Interviewer: The target is a YlbF family regulator from Chloroflexota.

Target sequence: MNDQVNEDIEIASSSIVKQSARDFAAAIAETPQFKAFEQAAYAFRNDQAAQQAMQALQQKQQSLRPLMQLNALNNIQREELLELQSAFTSQPVVQEYFSAQVELTTLCQALGDELSGAIGLNYAAACVASCCG

Starting antibody Fv, numbered sequentially along each chain: VH: QVHLVQSGAEVKEPGSSVTVSCKASGGDVDYLYVSWVRQAPGQGLEWMGGILIRHQKATSAQRFQGRVTFTADESTTTVYMDLSSLRSDDTAVYYCARLSFVLFLSSSSSVQQIIDSWGQGTLVTVSS VL: EIVMTQSPATLSLSSGERATLSCRASRSVSDAVAWYQQKPGQAPRLLIYDELLTRTGFSARFAGSGSGTEFTLTISSLQSEDSAIYYCQQLNLFRTVTFGQGTKVEIK

Here is the predicted structure of the unmutated complex.
Amino acid sequence: MNDQVNEDIEIASSSIVKQSARDFAAAIAETPQFKAFEQAAYAFRNDQAAQQAMQALQQKQQSLRPLMQLNALNNIQREELLELQSAFTSQPVVQEYFSAQVELTTLCQALGDELSGAIGLNYAAACVASCCG
Amino acid sequence: QVHLVQSGAEVKEPGSSVTVSCKASGGDVDYLYVSWVRQAPGQGLEWMGGILIRHQKATSAQRFQGRVTFTADESTTTVYMDLSSLRSDDTAVYYCARLSFVLFLSSSSSVQQIIDSWGQGTLVTVSS
Amino acid sequence: EIVMTQSPATLSLSSGERATLSCRASRSVSDAVAWYQQKPGQAPRLLIYDELLTRTGFSARFAGSGSGTEFTLTISSLQSEDSAIYYCQQLNLFRTVTFGQGTKVEIK
Repeated sequence: MNDQVNEDIEIASSSIVKQSARDFAAAIAETPQFKAFEQAAYAFRNDQAAQQAMQALQQKQQSLRPLMQLNALNNIQREELLELQSAFTSQPVVQEYFSAQVELTTLCQALGDELSGAIGLNYAAACVASCCG
Repeated sequence: QVHLVQSGAEVKEPGSSVTVSCKASGGDVDYLYVSWVRQAPGQGLEWMGGILIRHQKATSAQRFQGRVTFTADESTTTVYMDLSSLRSDDTAVYYCARLSFVLFLSSSSSVQQIIDSWGQGTLVTVSS
Repeated sequence: EIVMTQSPATLSLSSGERATLSCRASRSVSDAVAWYQQKPGQAPRLLIYDELLTRTGFSARFAGSGSGTEFTLTISSLQSEDSAIYYCQQLNLFRTVTFGQGTKVEIK
């Protein structure tokens, strides 16, 4: 590569842009939102009642998947799925985890909006950034 | 199951302000995110913003920023929507609505929010 | 910001016919949308999301499908109580909520 040619053509290199993105991601990792998400994720993964409730919901959904694909669930099966989902999402540790996730993704959306304003592009439409999920 | 009960209808002058309350009861109300949606006569649904009661954290849709304020009283699980500088085109039914978390089968651990409960609506009429 | 576009604006069909309501998102944010039913003078109510059906006697007649930016609500056999306005909503991870403009279903 000839770096001296770049003096006549003033464009940012891909490596400079990539390093700026890594520095930005490292800064996100230091935010209160990310730290709260890490703590909530740890608590969620280690809560036996929440994990058992999630597993019960996922197992029931998987067992009913063929009927769901045929649009053939009866009312009892639909009510059972809704009750299992409510039993899972009502767990305090699940609420903390989801709320922390929403706070982190809200931060990412705000940063995406800032970038879109600065460069005149719809950043969210053009990007599959890890911060957005 | 969460129930949302709103304050009664209001008739207001242009340039004034209105406060609509929304009291949540029943079910698990500890982590309640309340959204506000309005509907002008014969029109569709328009999201205005919302508030997480526990942390008093509010978000407003950009078109209402500067005019709308959301507050909450955690002790009574009541949220308030204050809309100022009222205009005739603010005549609408105002709904409070609970955002609830769901987990999708088709996506490993993907969490989403849906509206699973709506208040009865509050008609605000701005006459002149 | 996501724009949700519903079509048609009005769907007039006879009782027992199959209704197909379309909803298109300006970009993909989620693999699913939620659908709401609103009757005159009432608040909207959650009808269906993703592959899960809401609890009600008419849930078996309602089916949601689609992914990416194209979504469909189907009513397999229209009944008189299905006359309403139907709204789609992109499922929202960022507490920002976007509705389609609605499709009015009328029974002739």

Designer: Every structure and binding outcome here is a computer prediction, not a measurement.

Interviewer: With H: and L: marking the antibody's heavy and light chains, and target residues unprefixed, which way does L:L93I move binding?

Designer: Downward, in the prediction. L:L93, in CDR-L3, only grazes V102 and T105, yet with isoleucine the model finds no convincing pose. Such light contacts don't explain the loss, though branching next to the backbone may strain the loop.

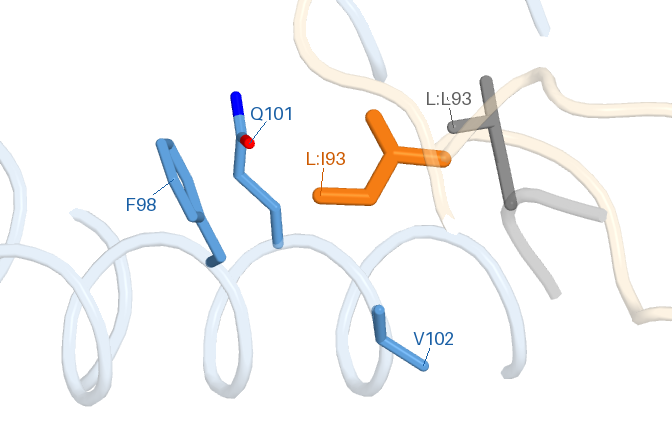
L:L93I near target F98, Q101 and V102, with the old side chain gray, the new one orange and target residues blue. In every panel, a dashed line is a polar contact in that particular model; some don't hold up in repeat predictions, and the text doesn't count them.

Interviewer: Would H:L105I impair recognition of the target?

Designer: No, predicted recognition holds about steady. Leucine and isoleucine both rest against Q61 from this CDR-H3 position, so the exchange seems to matter little here. The parent sequence stays.

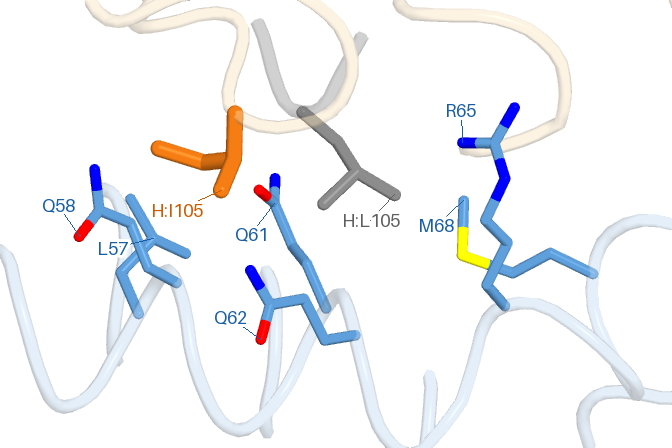
H:L105I with target L57, Q58, Q61, Q62, R65 and M68.

Interviewer: If the binder carried H:S108P and L:T96I, would it bind more strongly?

Designer: Yes, it is predicted to, and this mutant becomes the parent sequence. Neither position, in CDR-H3 and CDR-L3 respectively, holds a steady target contact before or after, but H:Y31 in CDR-H1 gains packing against P92. The effect may be indirect, perhaps through proline stiffening its loop, though neither mutation can be credited alone.

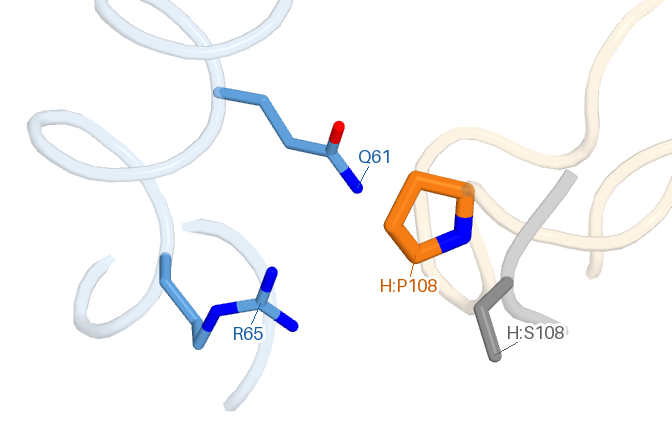
H:S108P near target Q61 and R65, with the old binder laid onto the new pose.

Interviewer: Is the L:F94Q mutant a stronger binder than the parent sequence?

Designer: No, it is modelled as weaker. The CDR-L3 phenylalanine lies against T105 and Q109, whereas glutamine only brushes Q101, T105, C132 and G133. The pose shifts, bringing H:V102 onto Q85 and H:L103 onto L57. However, H:Y31 loses its packing on E96, L:L52 leaves N71, and the salt bridge from L:R95 to E103 breaks. The broad ring probably helps seat the whole antibody.

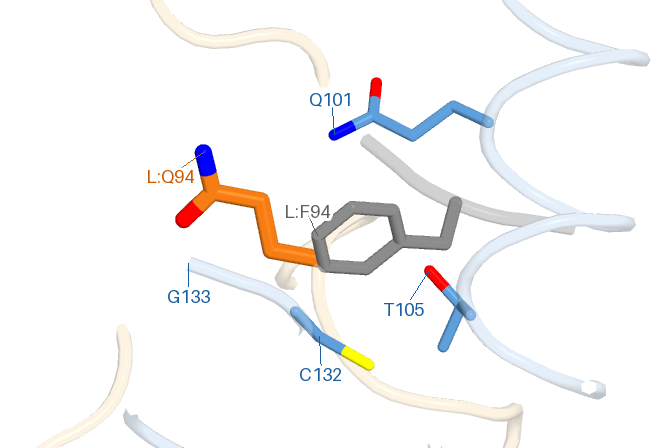
L:F94Q with target Q101, T105, C132 and G133, the old binder laid onto the new pose.

Interviewer: How do H:S106F and L:F94L together affect the thermodynamic favourability of binding?

Designer: It drops sharply in the prediction, with no reliable pose. H:S106 in CDR-H3 only skims M68 in the parent sequence, while L:F94 covers T105 and Q109. Losing that ring again is a plausible cause, but the pair doesn't separate the two mutations.

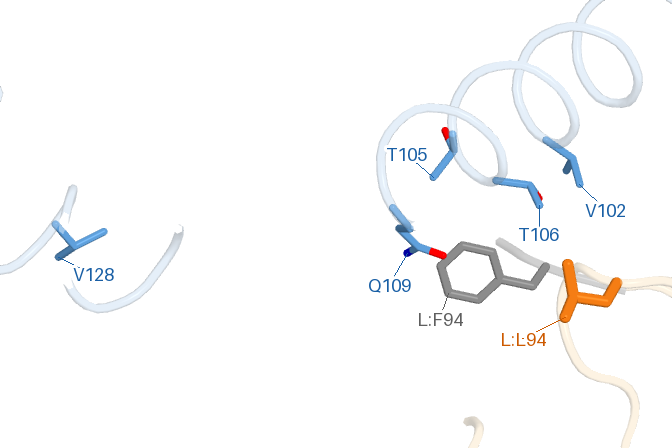
L:F94L with target V102, T105, T106, Q109 and V128.

Interviewer: Which way does binding move with H:L105I on the current parent sequence?

Designer: Steeply downward, as computed. The leucine now sits against L81. Isoleucine meets Q61 and M68 instead, and H:Y31 loses P92. The same mutation was about neutral before H:S108P and L:T96I, so its effect appears to depend on how the surrounding loops sit.

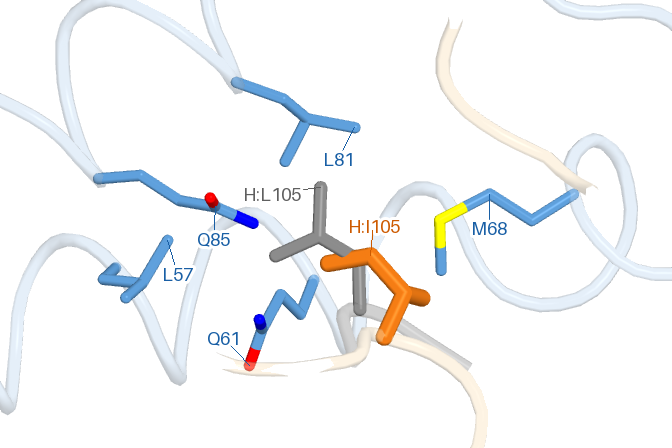
H:L105I with target L57, Q61, M68, L81 and Q85.

Interviewer: Suppose I say H:Q113I impairs recognition. True?

Designer: True, according to the model. Either side chain at this CDR-H3 position makes only faint contact with V102. The losses are in the light chain: L:F94 comes off Q109, and L:R95 loses both V102 and its salt bridge to E103. The glutamine may help position CDR-L3.

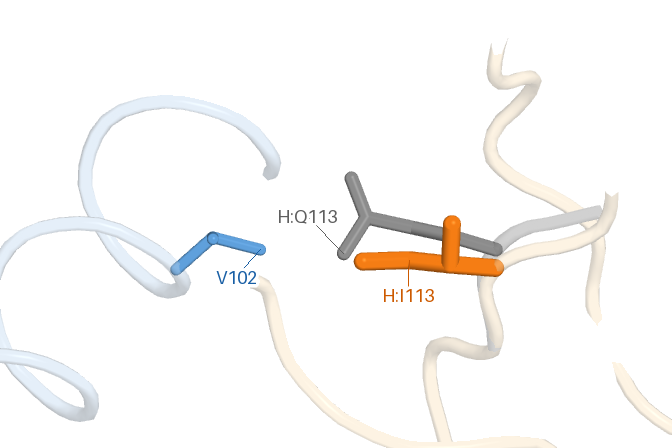
H:Q113I beside target V102.

Interviewer: Would binding get stronger with H:F101P?

Designer: No, it is expected to weaken greatly. H:F101 in CDR-H3 nestles against F98, S99 and V102, a largely nonpolar helix surface well suited to an aromatic ring. Proline removes that ring and constrains the backbone, and no dependable pose emerges.

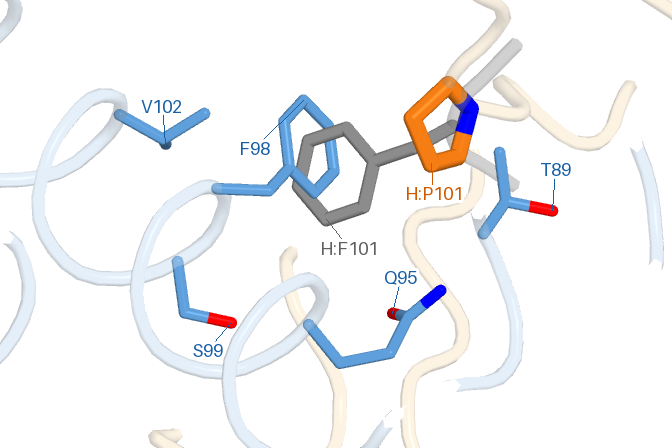
H:F101P with target T89, Q95, F98, S99 and V102.

Interviewer: Does the mutant with H:F101M and H:L105F bind more strongly than the parent sequence?

Designer: No, it is predicted to be far weaker, and the model cannot place it with confidence. The mutations alter both the contact with F98, S99 and V102 and the one with L81. Flexible methionine may replace a flat ring poorly, or the new phenylalanine may crowd its site. Either could be responsible.

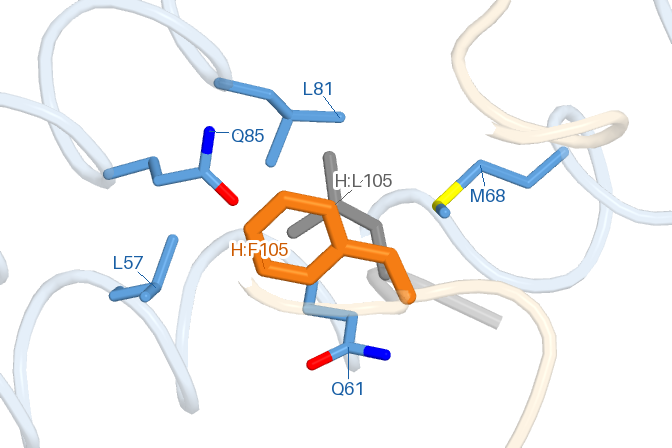
H:L105F with target L57, Q61, M68, L81 and Q85.

Interviewer: What does H:L105N do to the favourability of binding?

Designer: It goes up in the model, and the mutation joins the parent sequence. Leucine's packing on L81 gives way to a backbone hydrogen bond with Q61. Meanwhile H:L103 gains T89 and F98, and H:P108 settles against M54. Asparagine tolerates backbone shapes that isoleucine resists, so it may let the loop bring its hydrophobic neighbours closer to the target.

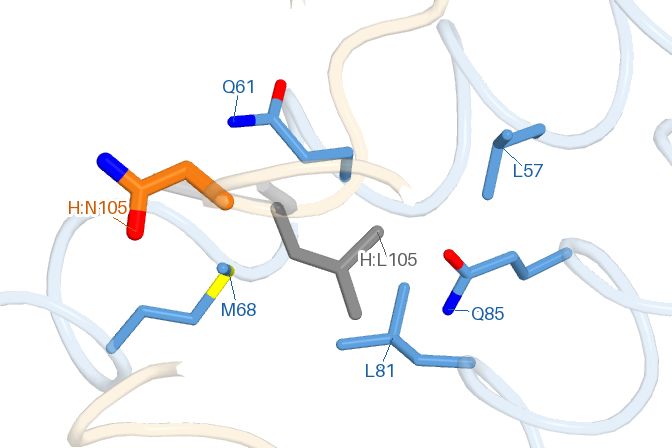
H:L105N with target L57, Q61, M68, L81 and Q85.

Interviewer: For H:S106F alone, in which direction does binding change?

Designer: Upward, by prediction, so it is carried forward too. Serine lies against Q61, whereas phenylalanine reaches L81, L82 and Q85. Covering two leucines with a large ring is a likely source of the gain. This casts suspicion on L:F94L in the earlier pair, although the parent sequence has changed since then.

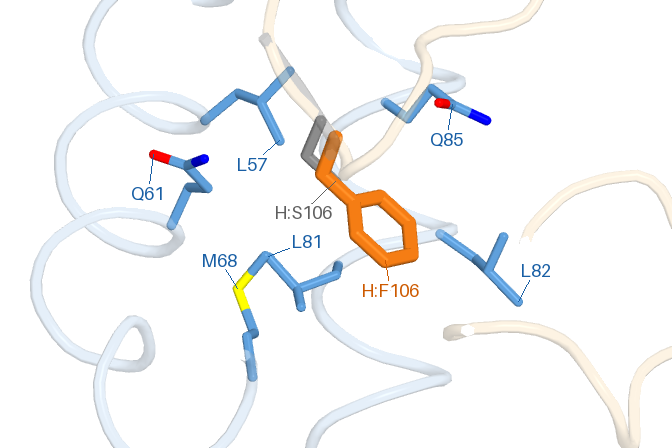
H:S106F with target L57, Q61, M68, L81, L82 and Q85.

Interviewer: Is it true that L:L93I would impair recognition in this parent sequence?

Designer: No, computed recognition is about unchanged. Leucine contacts Q101 and V102, isoleucine contacts T105, and L:L53 in CDR-L2 lets go of L82. The fuller interface may now absorb a change that the starting design could not. With no clear gain, leucine stays.

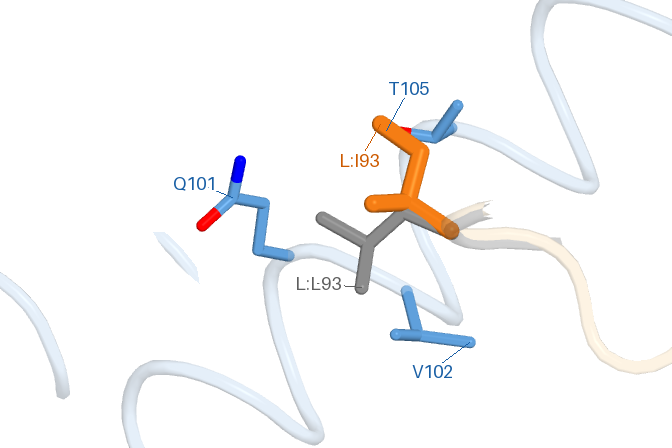
L:L93I with target Q101, V102 and T105.

Interviewer: If the binder carried H:F101K, would it hold the target more tightly?

Designer: No, predicted binding is much weaker. Phenylalanine spans F98 and V102, while lysine keeps only F98. It also brings a charge to a greasy patch without forming a salt bridge, which is probably costly.

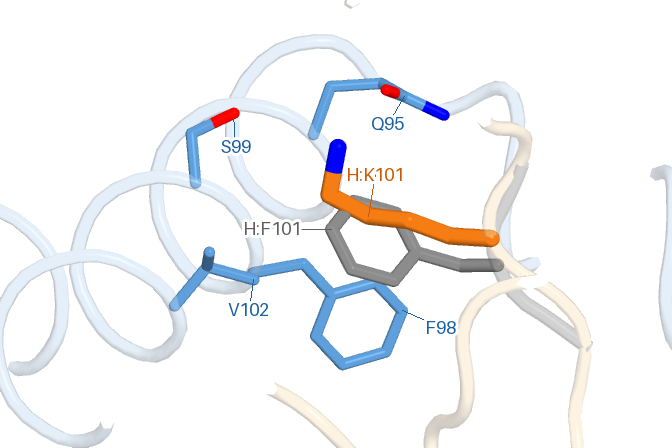
H:F101K with target Q95, F98, S99 and V102.

Interviewer: Is H:F101A a stronger binder than the parent sequence?

Designer: No, it is far weaker in the model. Alanine scarcely reaches F98 and misses V102. As it adds no charge, the missing bulk looks sufficient to cause a large loss.

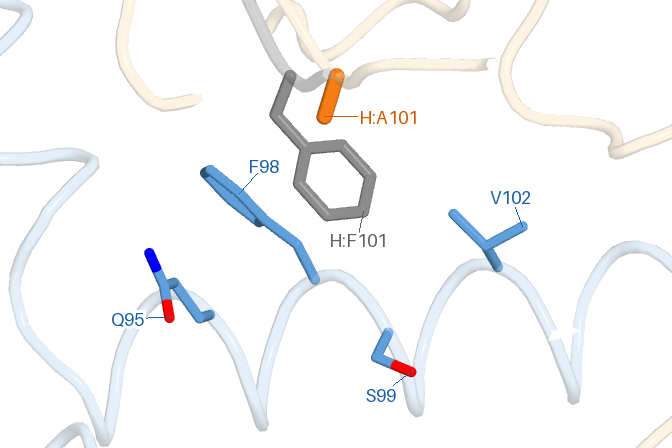
H:F101A with target Q95, F98, S99 and V102.

Interviewer: How is the favourability of binding affected by L:R55Y with L:R95E?

Designer: The prediction is that it falls. L:R55 in CDR-L2 lies against R78 despite their like charges, and tyrosine contacts L82 instead. L:R95 packs against V102, forms a salt bridge with E103 and makes a backbone hydrogen bond to T106. Glutamate trades all that for a hydrogen bond to Q109, and L:L93 loses Q101. Reversing the charge near E103 may outweigh any relief at R78, but the mutations aren't tested separately.

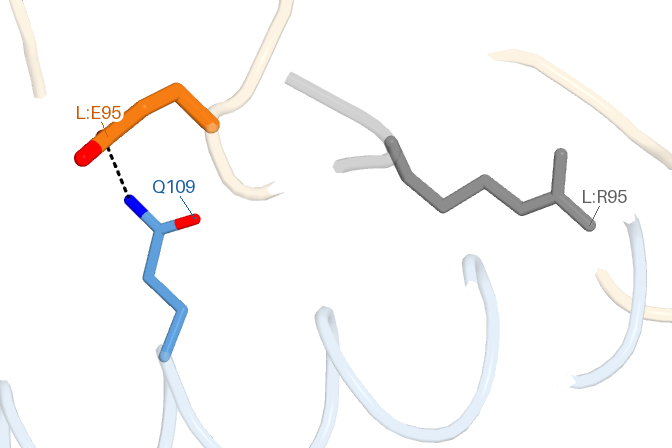
L:R95E with target Q109, the old binder laid onto the new pose.

Interviewer: And which way does H:F101I take binding?

Designer: Far downward, as modelled. Isoleucine retains F98 but not V102, and H:L103 loses its backbone hydrogen bond to Q85. Hydrophobicity alone seems insufficient here, and the ring's reach and shape probably matter.

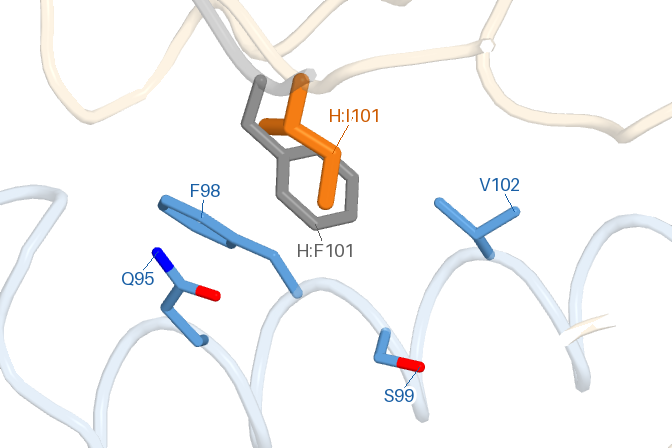
H:F101I with target Q95, F98, S99 and V102.

Interviewer: Which design comes out best overall?

Designer: The one carrying H:L105N, H:S106F, H:S108P and L:T96I. It is predicted to bind far better than the starting design, with a confidently modelled interface.

Its sequence is: VH: QVHLVQSGAEVKEPGSSVTVSCKASGGDVDYLYVSWVRQAPGQGLEWMGGILIRHQKATSAQRFQGRVTFTADESTTTVYMDLSSLRSDDTAVYYCARLSFVLFNFSPSSVQQIIDSWGQGTLVTVSS VL: EIVMTQSPATLSLSSGERATLSCRASRSVSDAVAWYQQKPGQAPRLLIYDELLTRTGFSARFAGSGSGTEFTLTISSLQSEDSAIYYCQQLNLFRIVTFGQGTKVEIK

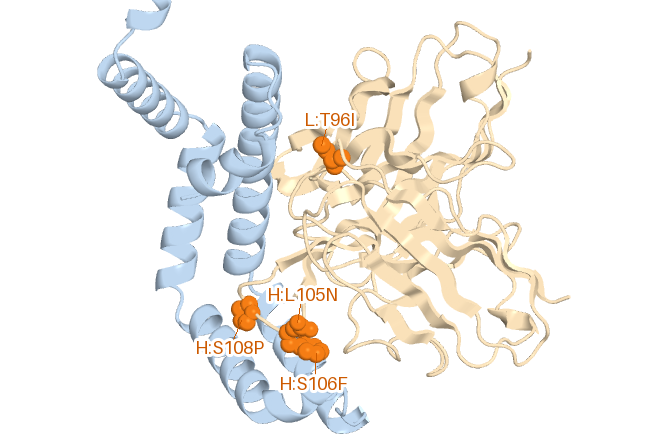
The whole final complex, with the target pale blue, the binder pale orange and side chains that differ from the start as orange spheres.

Interviewer: So what does this target want from a binder?

Designer: The predictions favor nonpolar side chains from CDR-H3 spread across its helices. That means phenylalanine at H:101 over F98 and V102, leucine at H:103 against Q85, F88, T89 and F98, and phenylalanine at H:106 over L81, L82 and Q85. Asparagine suits H:105, where the backbone bonds to Q61. Proline at H:108 ends up against M54, L57, Q58 and F88, though its own contribution is never isolated.

In CDR-L3, they favor an aromatic ring at L:94 against T105 and Q109, and a positive charge at L:95 facing E103. On the heavy chain, H:Y31 covers P92, Q95 and E96, while H:R54 and H:H55 in CDR-H2 form a salt bridge and a hydrogen bond with E96, although these positions are never varied.

The predictions argue against replacing H:F101, since every substitute tried comes with a large loss, and against giving up L:F94, H:Q113 or, less certainly, L:R95. Even leucine-to-isoleucine swaps call for care: at H:105 and L:93 they are neutral in one parent sequence and damaging in another.